Designing a minibinder against an Erwinia DUF943 family protein

The target is a DUF943 family protein from Erwinia tracheiphila, possibly just one domain of it. The site includes a strand running from Thr9 to Asn15, a helical region around Trp27, Phe35 and Tyr39, and a loop carrying Asp74 and Met75.

Target sequence: MRDQQVCVTTDILVNNFPYTDKGKIDWWLKNKDMFKEKYGIPKPDSDGSFTVNFWDFGDGYVETDGYDRLCFSDMKPPLNCINKNSLMFVKNGKNTGMSFWVDGGIYRVKENGKTVKSNYE

Starting binder, 67 residues: VRRLRGFGFAALEASPNGMYVLAARAPSGRQYALVDVPDDDDDDDEEERRRRFERRAAQFLEALRAQ

Here is the predicted structure of the unmutated complex.
Amino acid sequence: MRDQQVCVTTDILVNNFPYTDKGKIDWWLKNKDMFKEKYGIPKPDSDGSFTVNFWDFGDGYVETDGYDRLCFSDMKPPLNCINKNSLMFVKNGKNTGMSFWVDGGIYRVKENGKTVKSNYE
Amino acid sequence: VRRLRGFGFAALEASPNGMYVLAARAPSGRQYALVDVPDDDDDDDEEERRRRFERRAAQFLEALRAQ
């Protein structure tokens, strides 16, 4: 049996990602239209929501150490893990819009195009 | 570079800003991408950067459970 549990999540494994919170956010804002047009990512669900996870790719794939590595079930073991180093989490909500979850907190894009820190998730 | 059916293998063509991208969708429906962002301070060893990305892209596709 299959319910409609399509996980609308994109995992981006990245090298040389910008270091600062603002650099990370600006990078996505600059590139998101290209990713959508050329690669079809992210693919929103029926209500327009999606999640994009940015992970530091570092030295590449590793085997699980049974402890603290992030392992992807869609990938064939044993080289299906990375060291768990999250860089940014981008959410788009139906009613809440786009938000950026970075080391310094949560940021949202205002209608004037500025990105401001938010007390809401 | 060209790859398997059922998975997007965005060619190793640079994006407008010199970035390498491989995008793929797993049979589960989840989307993945490998991205190598150019650094302003990159040296001129672009061929090694390209070869490194190509190796990682090939490993990525092999690591996905394609069928």

All structures and effects here are computed, and none is measured in a lab. Each mutant is compared with the template, the best design so far. Swaps are always in the binder, while three-letter names refer to the target unless marked as the binder's.

1. Problem: What follows from swapping valine 21 to isoleucine and arginine 56 to aspartate? Solution: Predicted affinity holds steady, and the template stays. On the binder's second strand, isoleucine adds Met34 to valine's contacts with Phe35 and Tyr39. On its helix, aspartate keeps Phe57 but loses arginine's hydrogen bonds to Asn15 and Gly58.

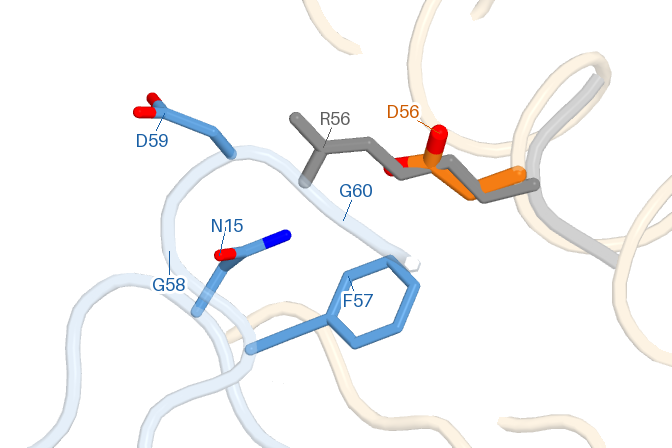
Arginine 56 to aspartate near Asn15 and Phe57, with the old side chain gray, the new one orange and target residues blue. In every panel, a dashed line is a polar contact in that particular model; the text goes by what most predictions agree on, which may be fewer bonds.

2. Problem: What about serine 15 to aspartate, methionine 19 to tyrosine and valine 37 to proline? Solution: Predicted affinity falls, so the template stays. Proline, which has no backbone NH, loses valine's backbone hydrogen bonds to Asn15 and Asn16, a plausible cause. Tyrosine trades Phe35 for Asn31, and aspartate only grazes the target.

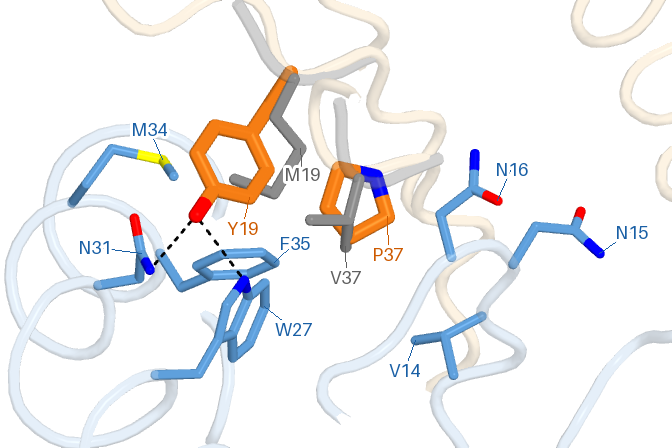
Valine 37 to proline and methionine 19 to tyrosine, with Asn15, Asn16 and Trp27.

3. Problem: How do glutamine 59 to asparagine and glutamate 62 to arginine fare? Solution: Predicted affinity is unchanged, and neither is kept. Both helix positions are peripheral: 59 brushes Tyr61 either way, and 62 loses only a faint contact with Lys76.

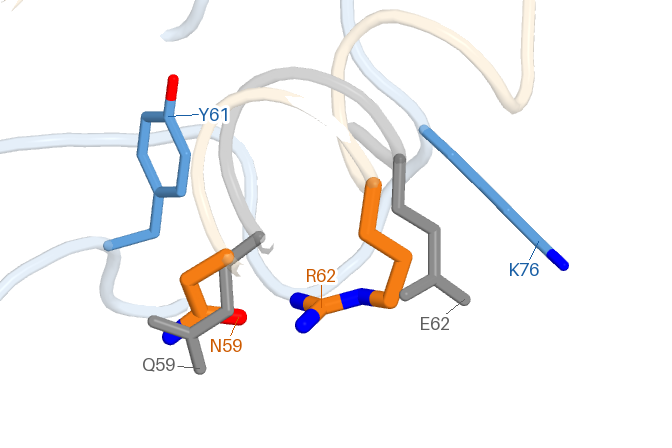
Glutamine 59 to asparagine and glutamate 62 to arginine, with Tyr61 and Lys76.

4. Problem: What comes of glutamate 13 to aspartate, aspartate 42 to asparagine and arginine 65 to glutamate? Solution: The mutant is expected to bind about as well, and the template stays. Position 13 shifts from grazing Lys38 to grazing Tyr39, 42 has no lasting contact, and 65 just reaches Lys76.

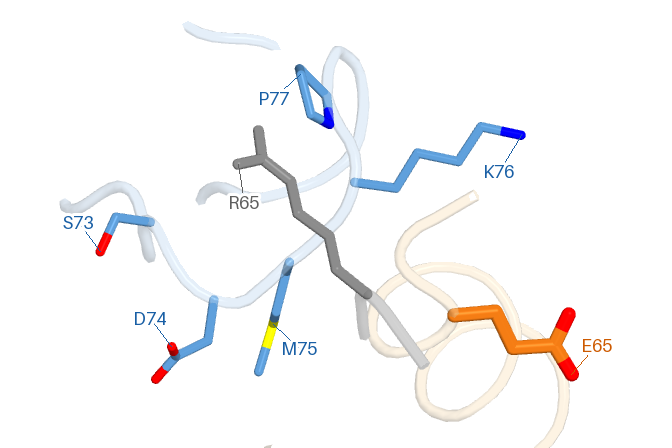
Arginine 65 to glutamate beside Met75 and Lys76.

5. Problem: And alanine 58 to glutamate with arginine 65 to glutamate? Solution: Predicted affinity stays level, so both are dropped. Neither helix position holds a contact before or after, which probably explains why the added negative charge matters little.

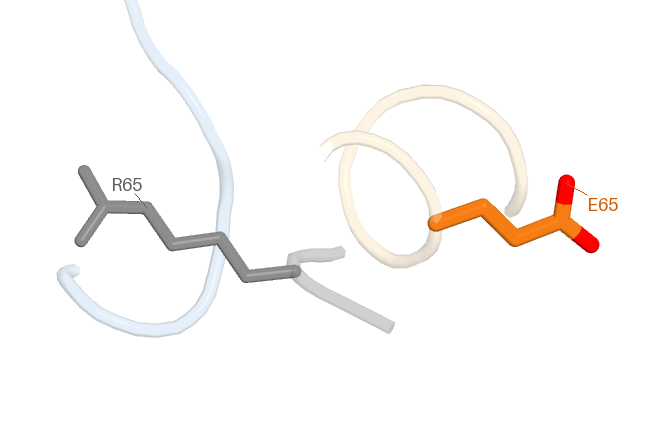
Arginine 65 to glutamate, with the old binder laid onto the new pose and no target residue close enough to draw.

6. Problem: What happens with glutamine 31 to leucine, alanine 33 to valine and arginine 65 to isoleucine? Solution: Predicted affinity decreases, and the template stays. On the binder's third strand, leucine keeps Ile41 but cannot make glutamine's hydrogen bonds to Thr10 and the Gly40 and Lys43 backbones. Positions 31 and 33 also lose backbone pairing with Asp11, while 65 remains out of contact. A loosened strand seems the likely cost.

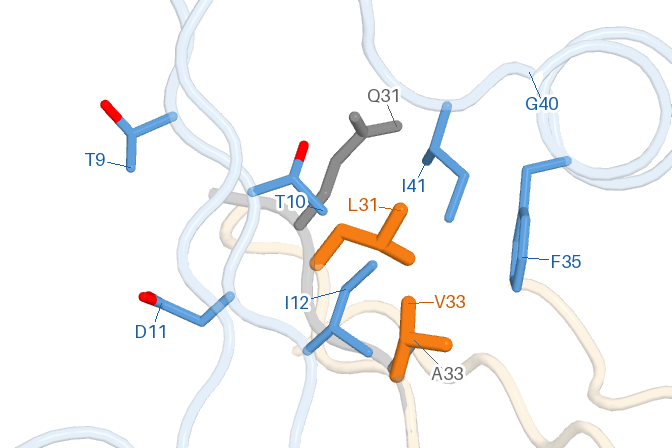
Glutamine 31 to leucine and alanine 33 to valine, with Thr10, Asp11 and Ile41.

7. Problem: How does the binder take valine 21 to tyrosine, glutamine 31 to valine and valine 35 to asparagine? Solution: Predicted affinity falls sharply, and all are discarded. No reliable bound structure emerges, so the reasons are guesses. Polar asparagine may suit valine 35's oily surroundings (Ile12, Val14, Trp27, Phe35) poorly, tyrosine may crowd Phe35, and valine lacks glutamine's amide.

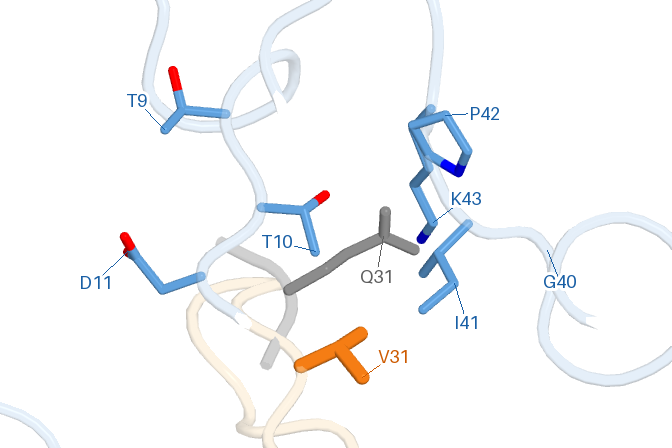
Glutamine 31 to valine, with Thr10, Gly40 and Lys43.

8. Problem: What do alanine 10 to leucine and glutamine 59 to methionine do? Solution: Predicted affinity hardly moves, and the template stays. Methionine rests on Tyr61, which glutamine only brushed, while position 10 loses a faint touch on Tyr39.

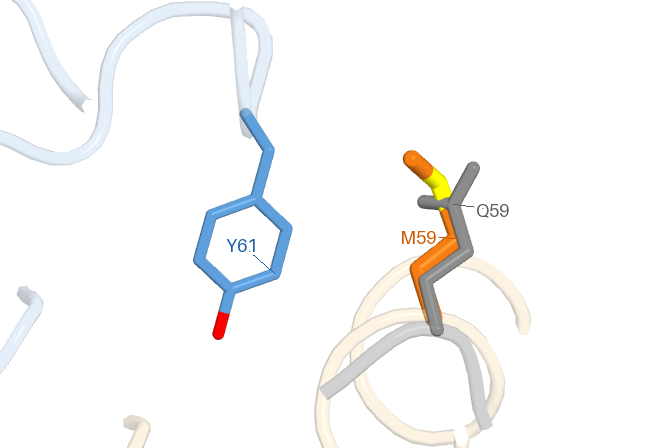
Glutamine 59 to methionine beside Tyr61.

9. Problem: What about valine 21 to isoleucine, valine 37 to isoleucine and phenylalanine 60 to methionine? Solution: Predicted affinity rises sharply, and this mutant becomes the template. Isoleucine 37 keeps its backbone bonds and adds Val14 and Phe17 to its packing against Asn16 and Trp27. Flexible methionine keeps Met75 and trades Tyr61 for Leu13. Isoleucine 21 again reaches Met34, but it brought no net gain in mutant 1. Fuller hydrophobic packing at 37 or 60 may therefore matter more, though neither is isolated.

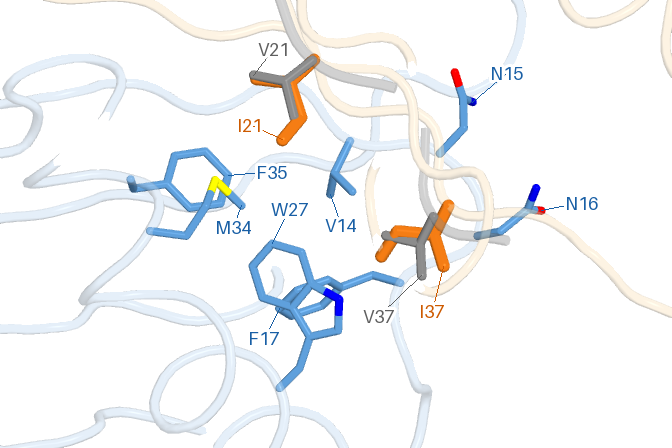
Valine 37 to isoleucine and valine 21 to isoleucine, with Val14, Phe17, Trp27 and Met34.

10. Problem: What follows from serine 15 to threonine and arginine 56 to aspartate? Solution: Predicted affinity increases, and both swaps join the template. Threonine only grazes Met34. Aspartate keeps Phe57 and a backbone bond to Tyr61 but gives up hydrogen bonds to Asp59 and Asn15, and the binder's Asp36 now bonds to Asn15. That handover may help, but the same swap at 56 gave no net gain in mutant 1, so credit is uncertain.

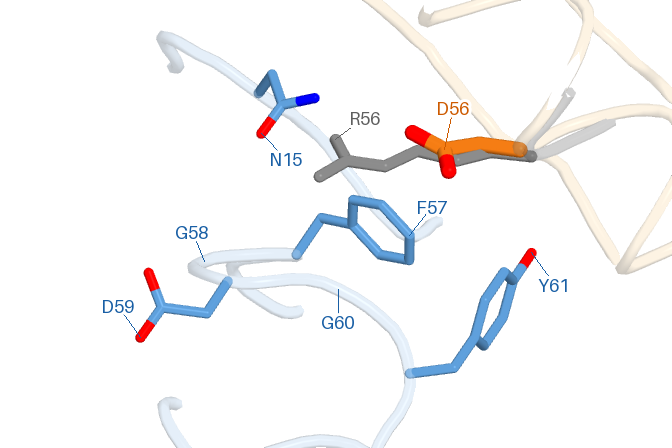
Arginine 56 to aspartate, with Asn15, Phe57 and Tyr61.

11. Problem: How do leucine 12 to isoleucine and alanine 14 to isoleucine fare? Solution: Predicted affinity is much the same, and the template stays. These positions on the binder's first strand make no lasting target contact, old or new.

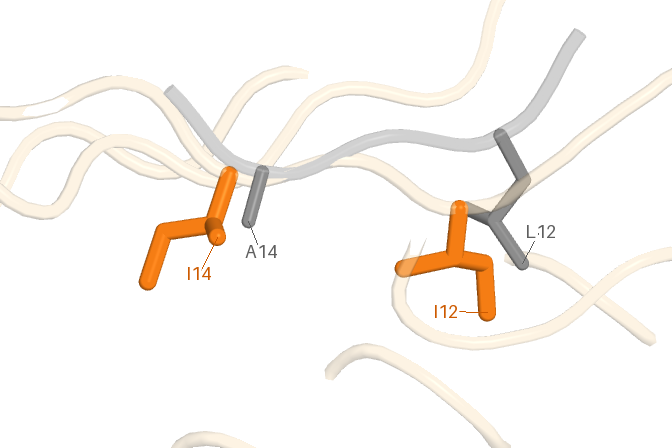
Leucine 12 to isoleucine and alanine 14 to isoleucine, with no target residue close enough to draw.

12. Problem: What comes of asparagine 17 to aspartate, aspartate 40 to proline and aspartate 42 to proline? Solution: Predicted affinity holds, and none is kept. Aspartate 17 just reaches Lys30. Unlike the proline at 37, these loop prolines replace residues with no target bonds to lose.

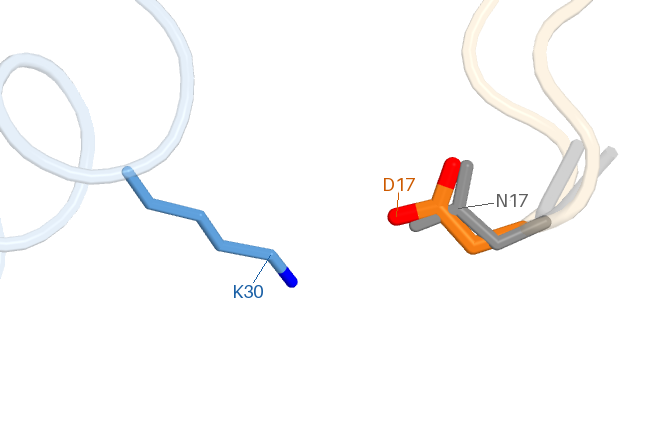
Asparagine 17 to aspartate near Lys30.

13. Problem: What happens with methionine 19 to leucine, aspartate 36 to tryptophan and methionine 60 to phenylalanine? Solution: The mutant is expected to be a much weaker binder, so the template stays. Leucine still meets Trp27, but tryptophan replaces the Asn15 hydrogen bond with packing on Asn15 and Phe57. Phenylalanine leaves Leu13 for Tyr61, and the binder's Val35 and Ile37 lose Val14. The bulky rings may unseat the paired strand.

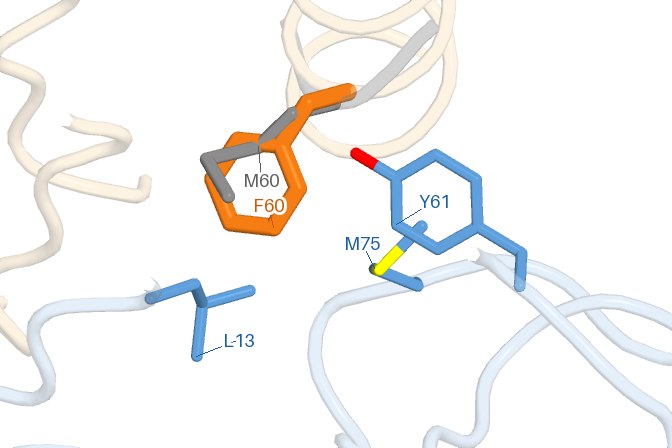
Methionine 60 to phenylalanine, with Leu13, Tyr61 and Met75.

14. Problem: And alanine 26 to isoleucine with leucine 64 to glutamate? Solution: Predicted affinity falls steeply, and both are discarded. The complex cannot be modelled with confidence. Both original residues lie against Asp74, and leucine also covers Met75, so glutamate may bring charge repulsion and isoleucine may crowd the loop.

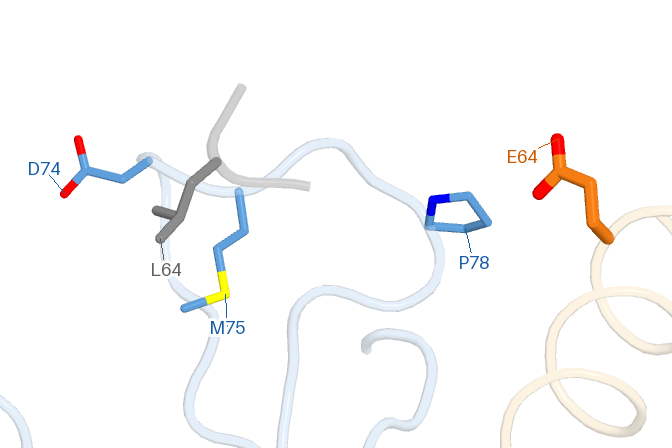
Leucine 64 to glutamate near Asp74 and Met75, with the mutant laid onto the template's pose.

15. Problem: What do valine 35 to tyrosine, isoleucine 37 to tryptophan and glutamine 67 to leucine do? Solution: Predicted affinity decreases greatly, and the template stays. With no trustworthy structure, one can only infer that the large rings overfill the space by Val14 and Trp27. Leucine also cannot make glutamine's hydrogen bond to the Ser73 backbone.

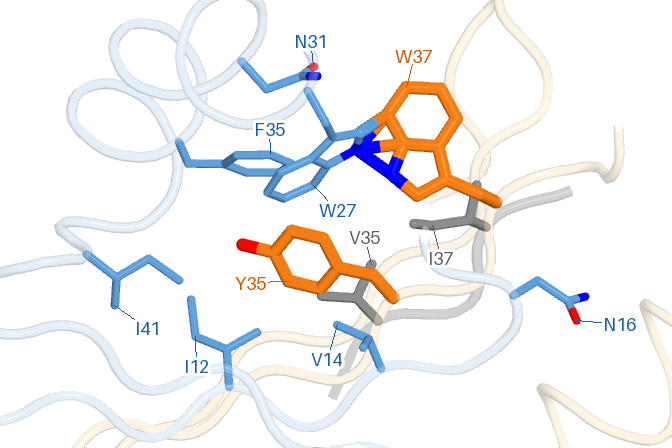
Valine 35 to tyrosine and isoleucine 37 to tryptophan, with Ile12, Val14, Trp27 and Phe35.

16. Problem: What about aspartate 39 to asparagine and glutamate 47 to alanine? Solution: Predicted affinity is unmoved, and neither is kept. Loop position 39 skims Asn16 either way, and helix position 47 stays clear of the target.

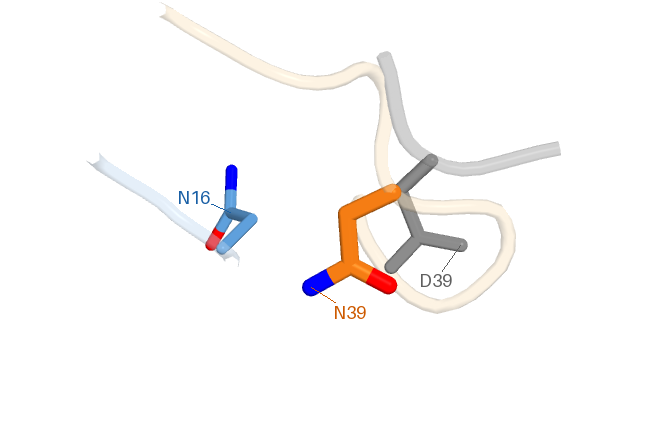
Aspartate 39 to asparagine near Asn16.

17. Problem: How do alanine 26 to arginine, arginine 30 to valine and isoleucine 37 to valine fare? Solution: A far weaker binder is expected, so the template stays. Arginine 26 gains a salt bridge to Asp74, but position 30 loses its own, along with a hydrogen bond to Ser73. Valine 37 no longer reaches Val14, and the binder's Tyr32 loses packing on Asp11 and Asp74. The relocated charge apparently cannot cover these losses.

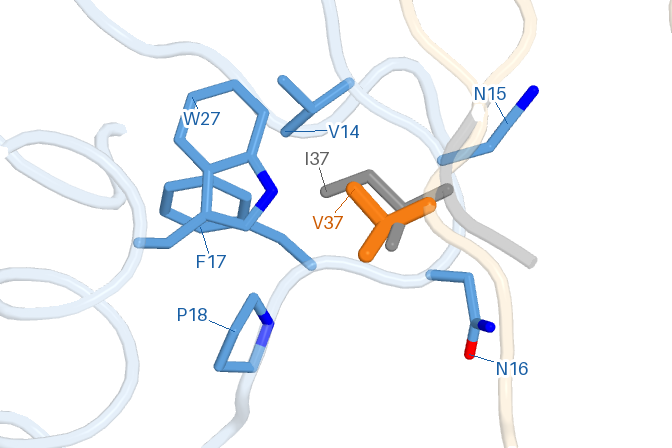
Isoleucine 37 to valine, with Val14, Phe17 and Trp27.

18. Problem: What follows from arginine 30 to leucine and glutamine 67 to serine? Solution: Predicted affinity falls, and the template stays. Leucine forfeits the Asp74 salt bridge and the Ser73 hydrogen bond. At the binder's tail, serine bonds to the Asp74 backbone but loses glutamine's contacts with Ser73, Met75 and Lys76. A looser hold on this loop is a likely explanation.

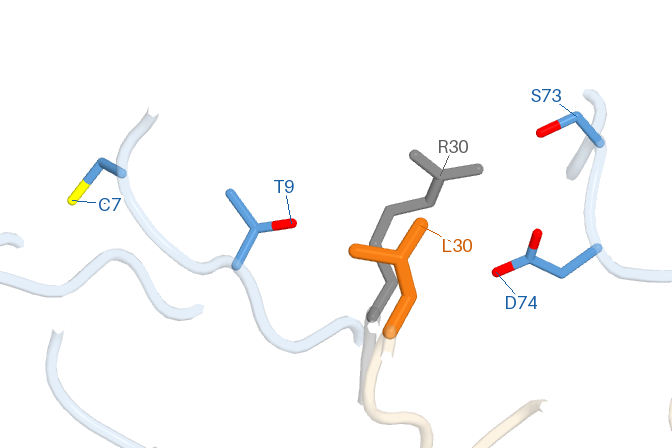
Arginine 30 to leucine, with Thr9, Ser73 and Asp74.

The best design is mutant 10, which is expected to be a much stronger binder than the start. It carries serine 15 to threonine, valine 21 to isoleucine, valine 37 to isoleucine, arginine 56 to aspartate and phenylalanine 60 to methionine.

Final sequence: VRRLRGFGFAALEATPNGMYILAARAPSGRQYALVDIPDDDDDDDEEERRRRFERDAAQMLEALRAQ

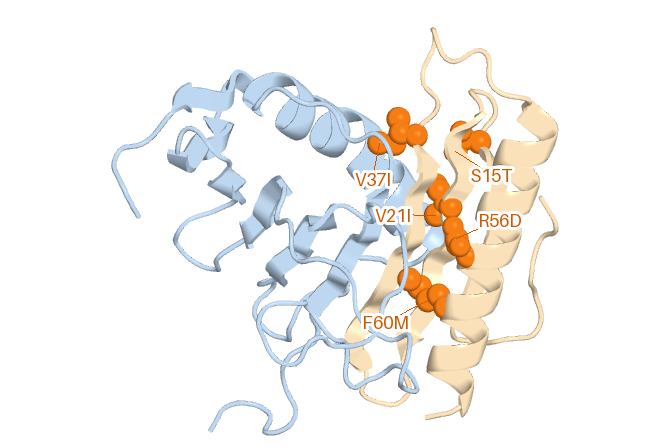
The final complex, with the target pale blue, the binder pale orange and side chains that differ from the start as orange spheres.

The predictions favor a binder whose residues 31 to 37 pair with the target's strand from Asp11 to Asn15. They favor medium-sized hydrophobic side chains alongside it: valine at 35, isoleucine at 37, valine or isoleucine at 21, methionine at 60 toward Leu13, and leucine at 64 on Met75. The preferred polar partners are glutamine at 31 for Thr10, aspartate at 36 for Asn15, and arginine at 30 and glutamine at 67 for the Ser73 and Asp74 loop.

Since the swaps came in groups, individual roles remain inferences. The predictions argue against proline at 37, large rings at 35 to 37, a polar residue at 35, bulk at 26, an acid at 64, and hydrophobic replacements at 30 or 31. Peripheral positions such as 42, 47, 58 and 62 appear tolerant but offer little predicted gain.